The target is a DUF6275 family protein from Weissella confusa: MDAQKFINKAKRHIEYKTDVYEDDQFVVWQSKFLQNNKALISWIGTGMILVDGVERNVDYVEATYDVDKDEFYFDWYAKEANEAVKL

The starting design is a 91-residue minibinder: MERVEIPLPNGNRVIIEKRPDRVTLWVRDAEDELLFQANLPLSDDRPEEHADHPRRTKDDPVVVEGYRLVILAGEGMPLEEAAERVARLVQ

The predicted pose of the binder on its target:
């Protein structure tokens, strides 16, 4: 899929699922070196999704467009821990 | 704003742009199709929290090395050096 079209579709779906506005979403990276489109997308603040009726916080997502199946995959992520350390 | 663009013999182009608020890397082909993009914010929004998870990208050396080079460019690596390293991966 065209890279801009892929990102536009992914951001729209993320807004639909999380209520995080498209303009608050940030493409960390995207790639189409393989046949499929992939991107890591994050956003300002914390999003919420429903998983089996339970609200879960989500902080970023890996989006994939599978050319063979004409399908999008969204792998949702939340940070479990955060640490800053000087070594 | 600092910007470097390296055209390659295969028609690919590597572009790195460093602004006060972000570093961006692009790889485009001869048809101007975007093959790869990486972005690092340089604001107080804790850019390390947007880092790619290594297990998700370990099989794509352009994603792994490209994002690392964007981070290094944000830390002061000359953009010409970062662009040359990306160029070796995409040529």
């Amino acid at each position: 899929m065209d890279a801009q079209k892929f990102i536009n579709k992914a951001k729209r779906h993320i807004e639909y699922k999380t209520d995080v506005y498209e303009d608050d979403q940030f493409v960390v990276w995207q790639s189409k070196f393989l046949q499929n489109n992939k991107a890591l997308i994050s956003w300002i603040g914390t999003g919420m999704i429903l998983v089996d009726g339970v609200e879960r916080n989500v902080d970023y997502v890996e989006a994939t467009y599978d050319v063979d199946k004409d399908e999008f995959y969204f792998d949702w992520y939340a940070k479990e821990a955060n640490e800053a350390v000087k070594l | 704003m600092e910007r470097v663009e390296i055209p390659l013999p295969n028609g690919n182009r590597v572009i790195i742009e460093k602004r006060p608020d972000r570093v961006t890397l692009w790889v485009r082909d001869a048809e101007d199709e975007l093959l790869f993009q990486a972005n690092l914010p340089l604001s107080d929004d804790r850019p390390e929290e947007h880092a790619d998870h290594p297990r998700r990208t370990k099989d794509d050396p352009v994603v792994v090395e490209g994002y690392r080079l964007v981070i290094l460019a944000g830390e002061g690596m000359p953009l010409e050096e970062a662009a040359e390293r990306v160029a070796r991966l995409v040529q």

The site centers on a target strand running from F26 to K32. The binder's fourth strand pairs with it through backbone hydrogen bonds, while nearby binder side chains meet the target's aromatic F26, W29 and F33. Every structure and binding outcome here comes from computation, and none has been measured. Each step edits the template, meaning the best design so far.

## Step 1: L69

Binder L69, in the second helix, has no steady contact with the target. Should we expect L69->A to leave binding intact, or change it?

Prediction: Change it, greatly for the worse. The model no longer places the binder with confidence. No lost contact explains this, though leucine may support the binder's own fold. The template stays.

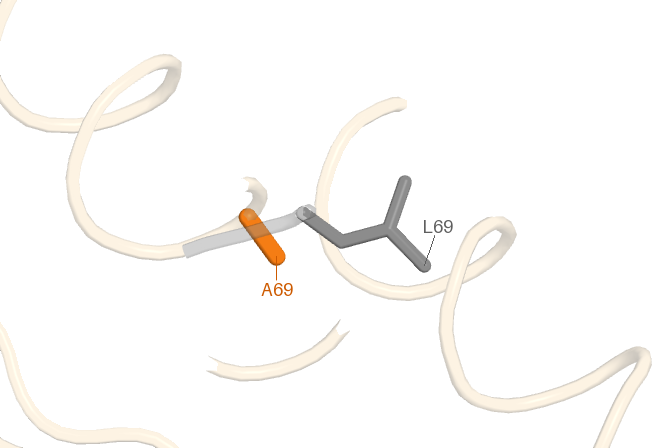
L69->A, with no target residue near enough to draw; in close-ups the old side chain is gray, the new one orange and target residues blue. The close-ups each come from a single predicted structure, whose polar contacts are dashed; some don't hold up in repeat predictions, and the text doesn't count them.

## Step 2: P54

Binder P54, in the first helix, also lacks a steady target contact. How would P54->A change engagement with the target?

Prediction: It strengthens engagement. A54 only grazes target V28, W29 and L40, but binder H50 now packs against target F26 and W43, and binder H53 against target S42. Proline cannot donate a helical hydrogen bond, so alanine may let the helix settle onto the target. The edit joins the template.

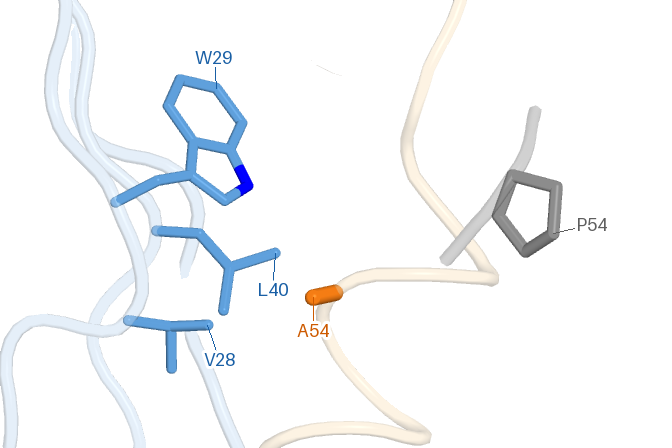
P54->A near target V28, W29 and L40, with the old binder overlaid on the new pose.

## Step 3: L69 again

In the template carrying A54, binder L69 still makes no steady target contact. How does binding shift, if at all, with L69->A?

Prediction: It shifts downward. A69 also stays clear of the target. Binder D52 loses a salt bridge to target K79, and binder H53 trades target S42 and D59 for L40. Changes at a distance again suggest a structural role for leucine. The template keeps L69.

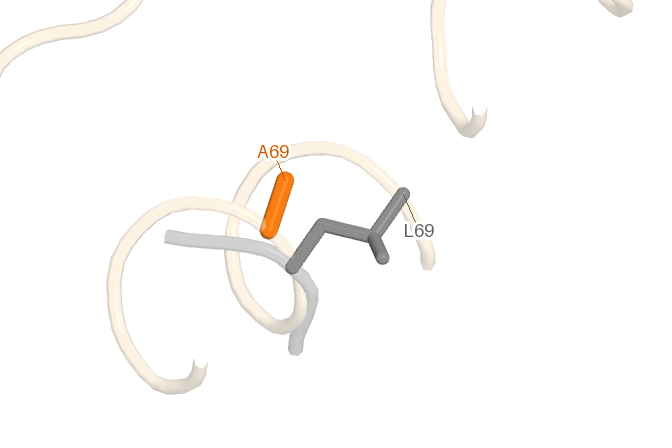
L69->A, with no target residue close enough to show.

## Step 4: P7 and L35

Binder P7, in the first strand, has no steady target contact. Binder L35, in the pairing strand, forms a backbone hydrogen bond with target K32. Does combining P7->D and L35->M affect binding?

Prediction: It seems to, and binding improves. D7 stays off the target. M35 keeps the backbone bond and packs against target F33, while binder F36 gains target W29. Flexible methionine may fit well against an aromatic ring, but neither edit can be credited alone. Both carry forward.

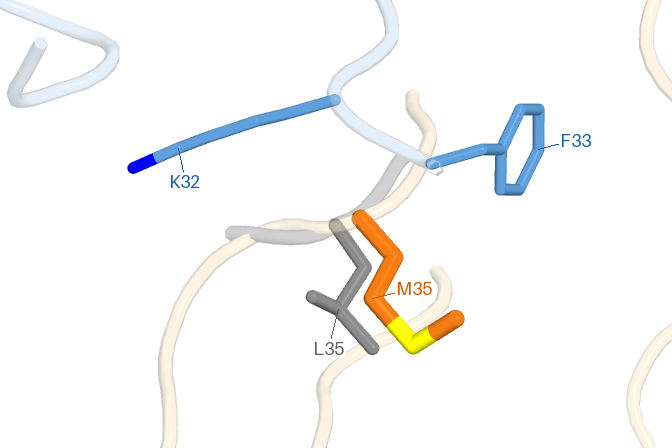
L35->M beside target K32 and F33.

## Step 5: Q37

Binder Q37, midway along the pairing strand, packs against target Q30 and hydrogen-bonds to it through both backbone and side chain. If we swap in Q37->D, does the binder hold on any differently?

Prediction: Yes, it loses much of its hold, and no reliable pose emerges. Aspartate is shorter, charged and poorly suited to strands, so it probably cannot reproduce glutamine's fit with target Q30. Q37 stays.

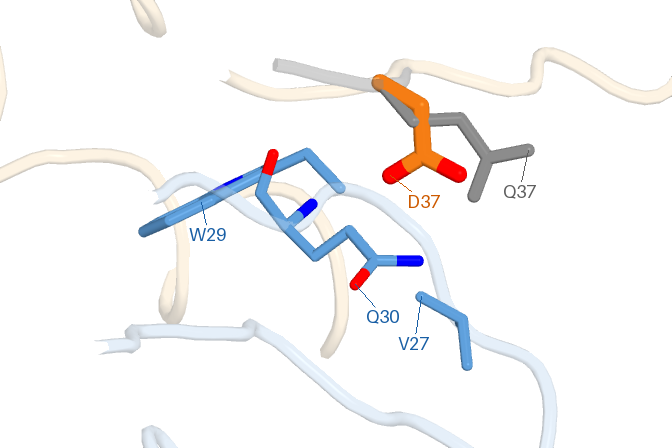
Q37->D near target V27, W29 and Q30, with the variant overlaid on the earlier pose.

## Step 6: V63

Binder V63, in the second helix, rests against target W29 and F33. Should we expect V63->R to preserve binding, or change it?

Prediction: Change it, for the worse. R63 touches target W29 but not F33, and binder D59 loses its salt bridge to target K38. A long, positive side chain probably fits this aromatic patch less well than compact valine, especially with a target lysine nearby. The template is unchanged.

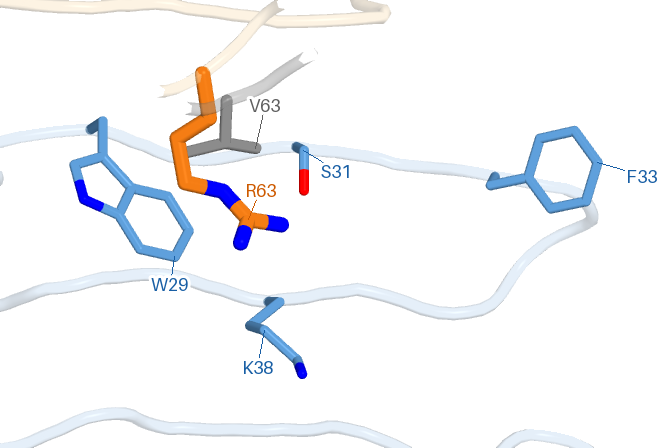
V63->R among target W29, S31, F33 and K38.

## Step 7: E49

Binder E49, in the first helix, packs against target I44. What would E49->R do to engagement?

Prediction: It leaves engagement about the same. R49 hydrogen-bonds to target S42 and the backbone of target W43, while binder H50 loses its contacts with target S42 and F26. The gains and losses may cancel, and the position appears to tolerate either charge. The template keeps E49.

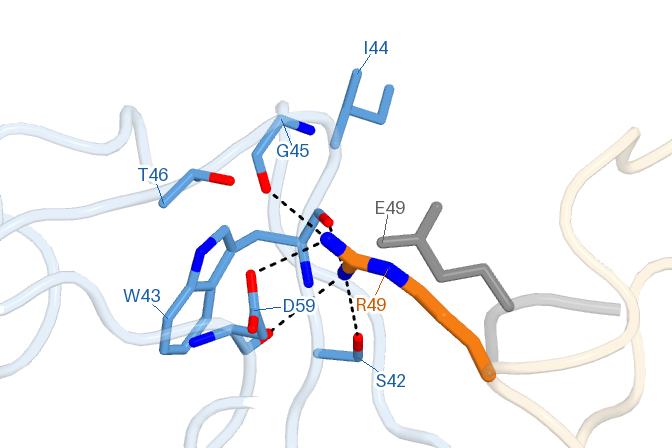
E49->R near target S42, W43, I44 and D59.

## Step 8: Y67

Binder Y67, in the second helix, lies against target V28. Which way does binding shift, if at all, with Y67->L?

Prediction: It shifts downward. L67 packs against target W29 instead, and binder D60 loses touch with target F33. Leucine is hydrophobic too, but probably lacks the reach and broad face of the tyrosine ring. Y67 remains.

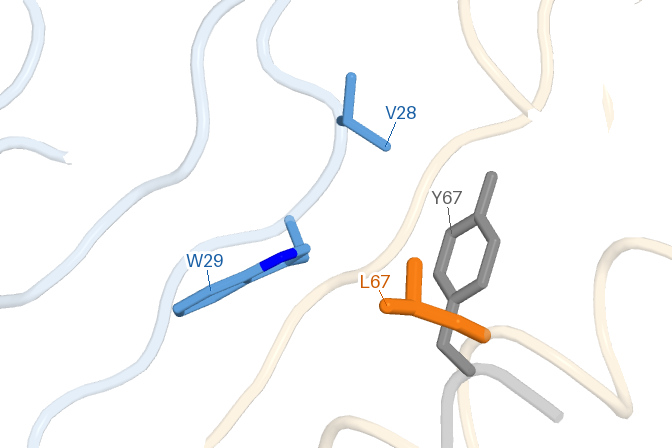
Y67->L beside target V28 and W29.

## Step 9: E49 again

Binder E49 still rests against target I44. Does E49->P affect how the binder binds?

Prediction: It seems to, and binding weakens. P49 packs against target V28, and binder H50 loses its hydrogen bond and packing with target S42. Arginine also cost those contacts but supplied bonds of its own. Proline offers no such replacement and may distort the helix. The edit is dropped.

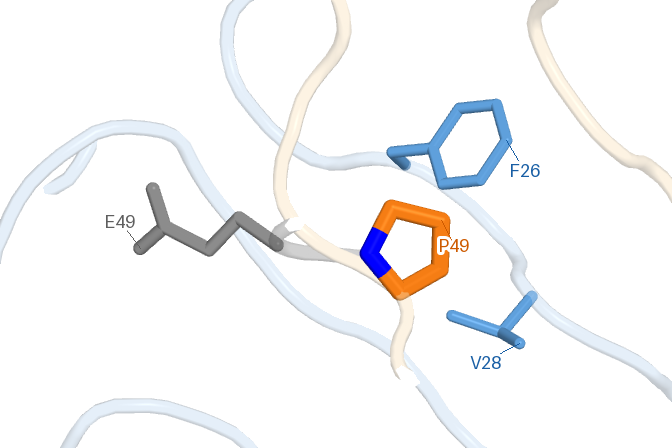
E49->P near target F26 and V28, with the old binder overlaid on the new pose.

## Step 10: D60

Binder D60, in the loop before the second helix, packs against target F33. With D60->I, does the binder hold on any differently?

Prediction: Yes, its hold is far weaker. I60 only brushes target S31. Binder H50 loses target F26 and W43, although binder E33 and E49 gain salt bridges. Aspartate often stabilizes the start of a helix, so it may be organizing the binder in a way isoleucine cannot. D60 stays.

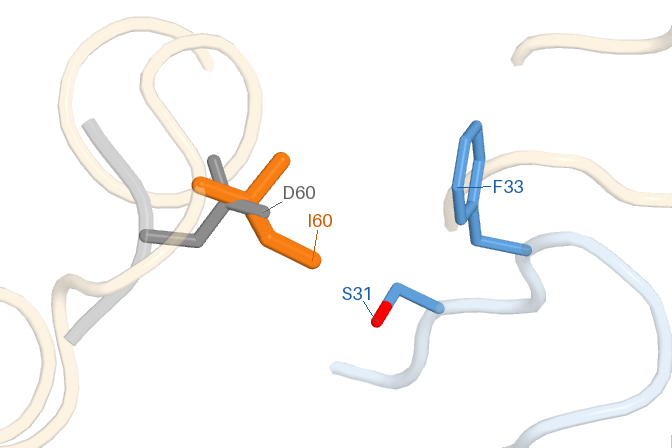
D60->I near target S31 and F33.

## Step 11: M35

Binder M35 has a backbone bond to target K32 and packs against target F33. Should M35->F leave binding intact, or alter it?

Prediction: Alter it, for the worse. F35 keeps both contacts and adds packing against target K32, but neighboring binder F36 loses target W29 and S31. The rigid ring may gain its contact at its neighbor's expense. The template keeps methionine.

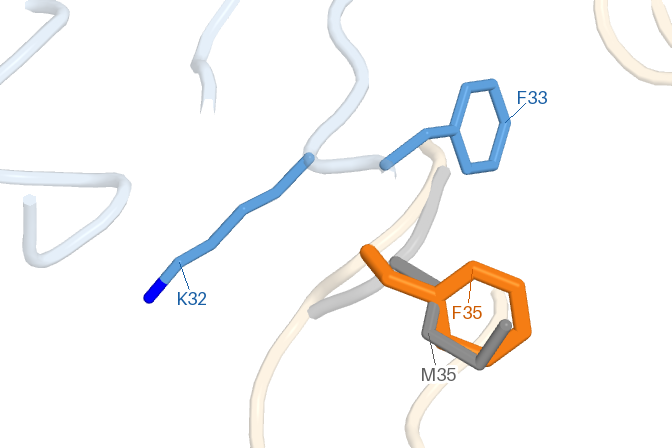
M35->F beside target K32 and F33.

## Step 12: P41

Binder P41, at the end of the pairing strand, packs against target F26. How would P41->L change engagement?

Prediction: It strengthens engagement. L41 still meets target F26, and the pose shifts. Binder D44 gains target F26, binder E49 gains target Y60, and binder E33 forms a salt bridge with target K32. Some packing is lost, including binder N39 against target F26. Leucine may cover the ring better while freeing the backbone. L41 enters the template.

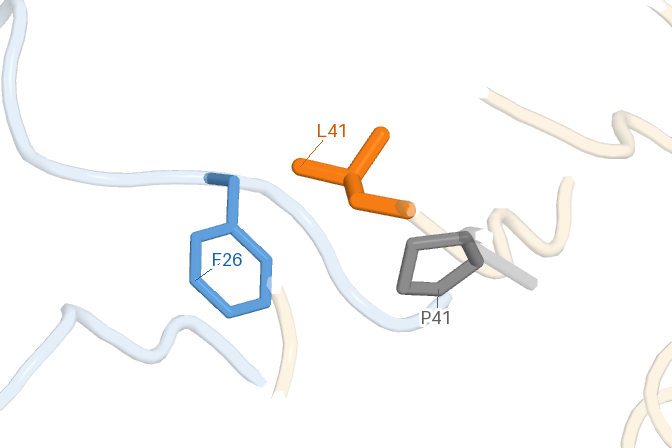
P41->L against target F26.

## Step 13: D44 and Y67

Binder D44, in a loop, now touches target F26, and binder Y67 lies against target V28 and W29. How does binding shift, if at all, with D44->F plus Y67->E?

Prediction: It shifts sharply downward. F44 has no steady target contact, while E67 packs against and hydrogen-bonds to target W29 but leaves V28. The pose moves, and binder H50 loses target L40 and its bond to S42. Charge may suit the patch under 67 poorly, but the two effects cannot be separated. Neither edit is kept.

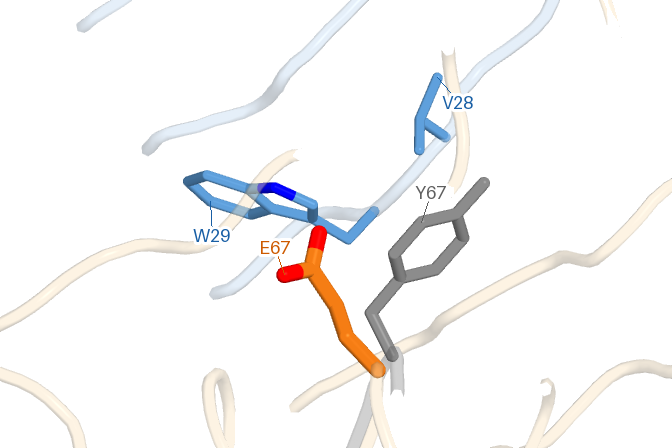
Y67->E beside target V28 and W29.

## Step 14: D44

Binder D44 packs against target F26. Does D44->V, by itself, affect binding?

Prediction: It seems to, and binding weakens. V44 only skims target I44, and binder D45 takes up the contact with target F26. The loop may rearrange because aspartate supports a turn that branched, nonpolar valine does not. The template stands.

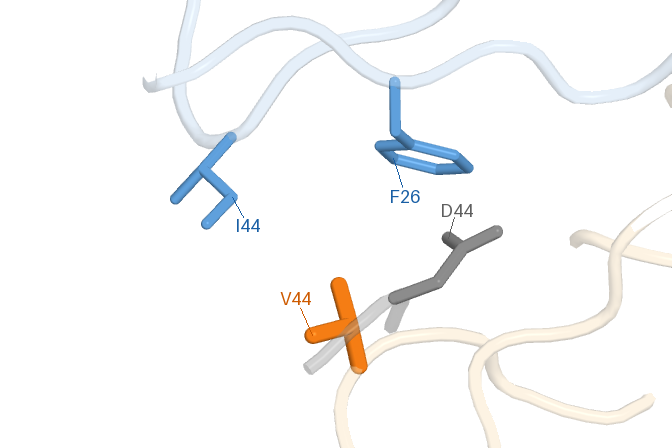
D44->V near target F26 and I44.

## Step 15: D44 and V63

Binder D44 touches target F26, and binder V63 touches target W29. If we swap in D44->W and V63->M together, does the hold change?

Prediction: Yes, the binder loses much of its hold. Yet W44 packs against target F26, W43 and I44, and M63 keeps target W29. These contacts do not explain the decline, and neither edit can be blamed alone. Both are discarded.

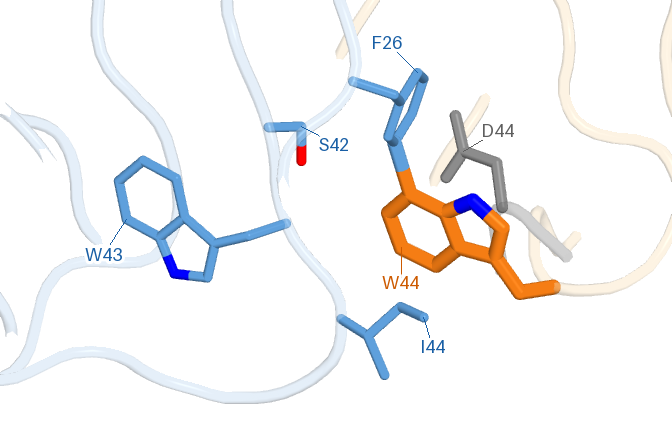
D44->W among target F26, S42, W43 and I44.

## Step 16: D44 again

With binder D44 still against target F26, should we expect D44->I to leave binding intact, or change it?

Prediction: Change it, for the worse. The new isoleucine packs against target I44 instead of F26. As with valine, a nonpolar side chain seems a poor exchange for aspartate in this loop, even with hydrophobic target residues nearby. D44 is retained.

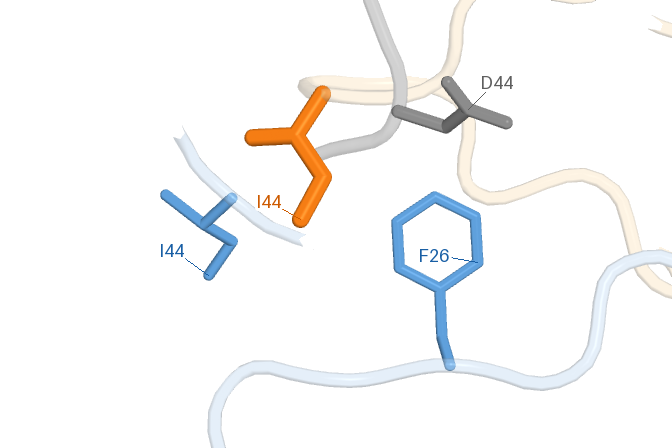
D44->I near target F26 and I44.

## Step 17: Q37 again

Binder Q37 retains its packing and its backbone and side-chain hydrogen bonds with target Q30. How would Q37->I change engagement?

Prediction: It weakens engagement greatly. I37 keeps the backbone bond and packing but cannot form the side-chain bond. Binder L34 also loses target Q30, and binder E33 loses its salt bridge to target K32. Since isoleucine suits strands, this result and the aspartate one point to glutamine's amide and reach as the likely requirements. Q37 stays.

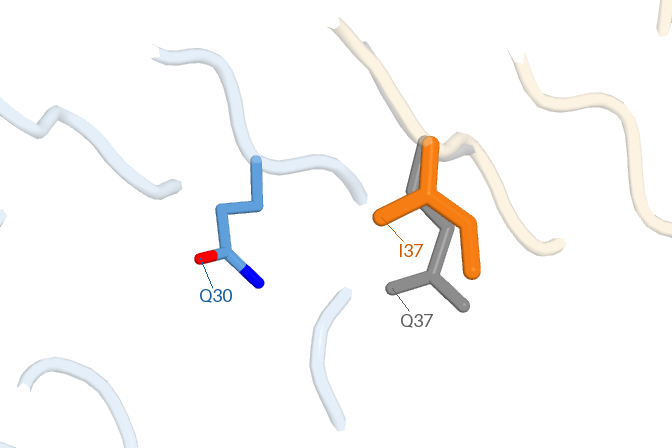
Q37->I against target Q30.

## Step 18: N39

Binder N39, in the pairing strand, hydrogen-bonds to the backbone of target V27 and pairs backbone to backbone with target V28. Does binding shift with N39->Y?

Prediction: It shifts downward. Y39 keeps the pairing but replaces the bond to target V27 with packing. Binder L34 loses target A3, while binder H53 gains a hydrogen bond to target Y77. Asparagine's small amide probably satisfies the strand edge better than a bulky ring. The template keeps N39.

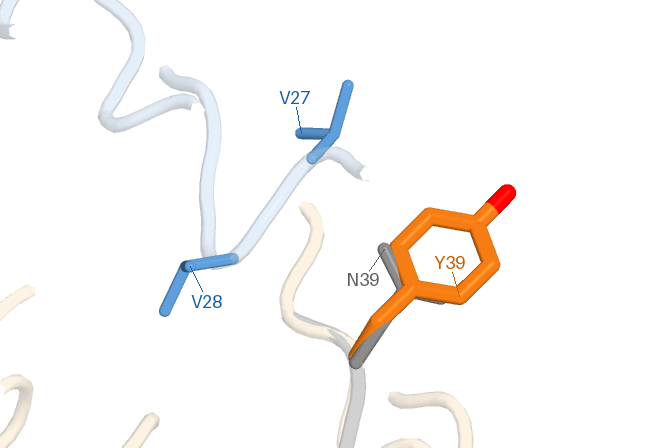
N39->Y beside target V27 and V28.

## Step 19: H50

Binder H50, in the first helix, packs against target V28, L40 and Y60 and hydrogen-bonds to target S42. Does H50->S affect binding?

Prediction: It seems to, and binding weakens greatly. S50 makes no steady target contact, and the pose shifts. Binder D44, E49 and H53 lose target F26, Y60 and Y77, respectively, though new contacts form elsewhere. Serine is probably too short to fill the space or reach target S42, leaving the helix unanchored. H50 stays.

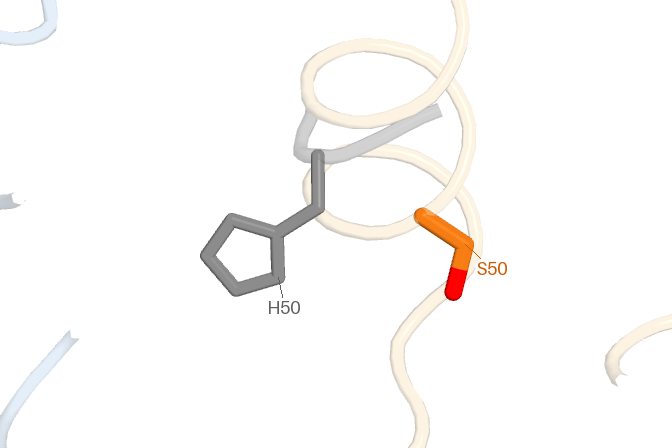
H50->S, with the old binder overlaid on the new pose and no target residue near enough to draw.

## What this target wants

The best design is the template from step 12, carrying P7->D, L35->M, P41->L and P54->A. It has a confidently modelled interface and is predicted to bind far better than the start.

Its sequence is: MERVEIDLPNGNRVIIEKRPDRVTLWVRDAEDELMFQANLLLSDDRPEEHADHARRTKDDPVVVEGYRLVILAGEGMPLEEAAERVARLVQ

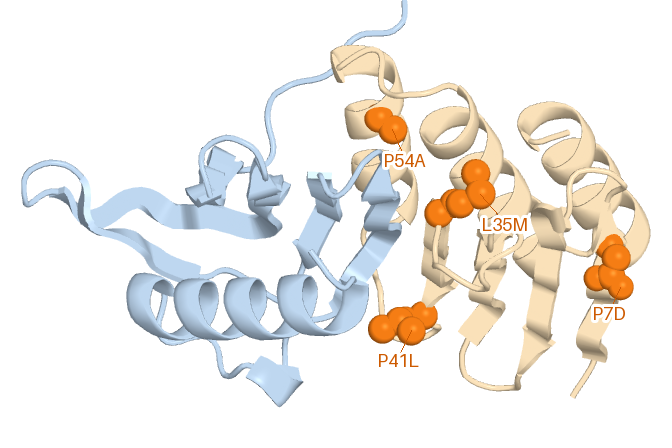
The final complex, with the target pale blue, the binder pale orange and side chains that differ from the start as orange spheres.

The predictions favor a binder strand paired with target V28, Q30 and K32, reinforced by side-chain amides: binder Q37 to target Q30, and binder N39 to the backbone of target V27. Around it they favor well-fitted nonpolar packing, with binder L41 on target F26 and binder F36, compact V63 and aromatic Y67 around target W29. Methionine fares better than phenylalanine at binder position 35, although its own benefit, like that of D7, is never isolated.

In the binder's first helix, they favor histidine at 50, which both packs against target V28, L40 and Y60 and bonds to target S42. Binder H53 extends this patch to target E62 and Y77, and binder position 49 accepts glutamate or arginine.

The predictions argue against proline at binder positions 49 and 54, arginine at 63, nonpolar replacements for the loop aspartates at 44 and 60, and trimming L69, which seems to matter without touching the target. Extra hydrophobic contact is not reliably favored, especially when it displaces a well-placed hydrogen bond.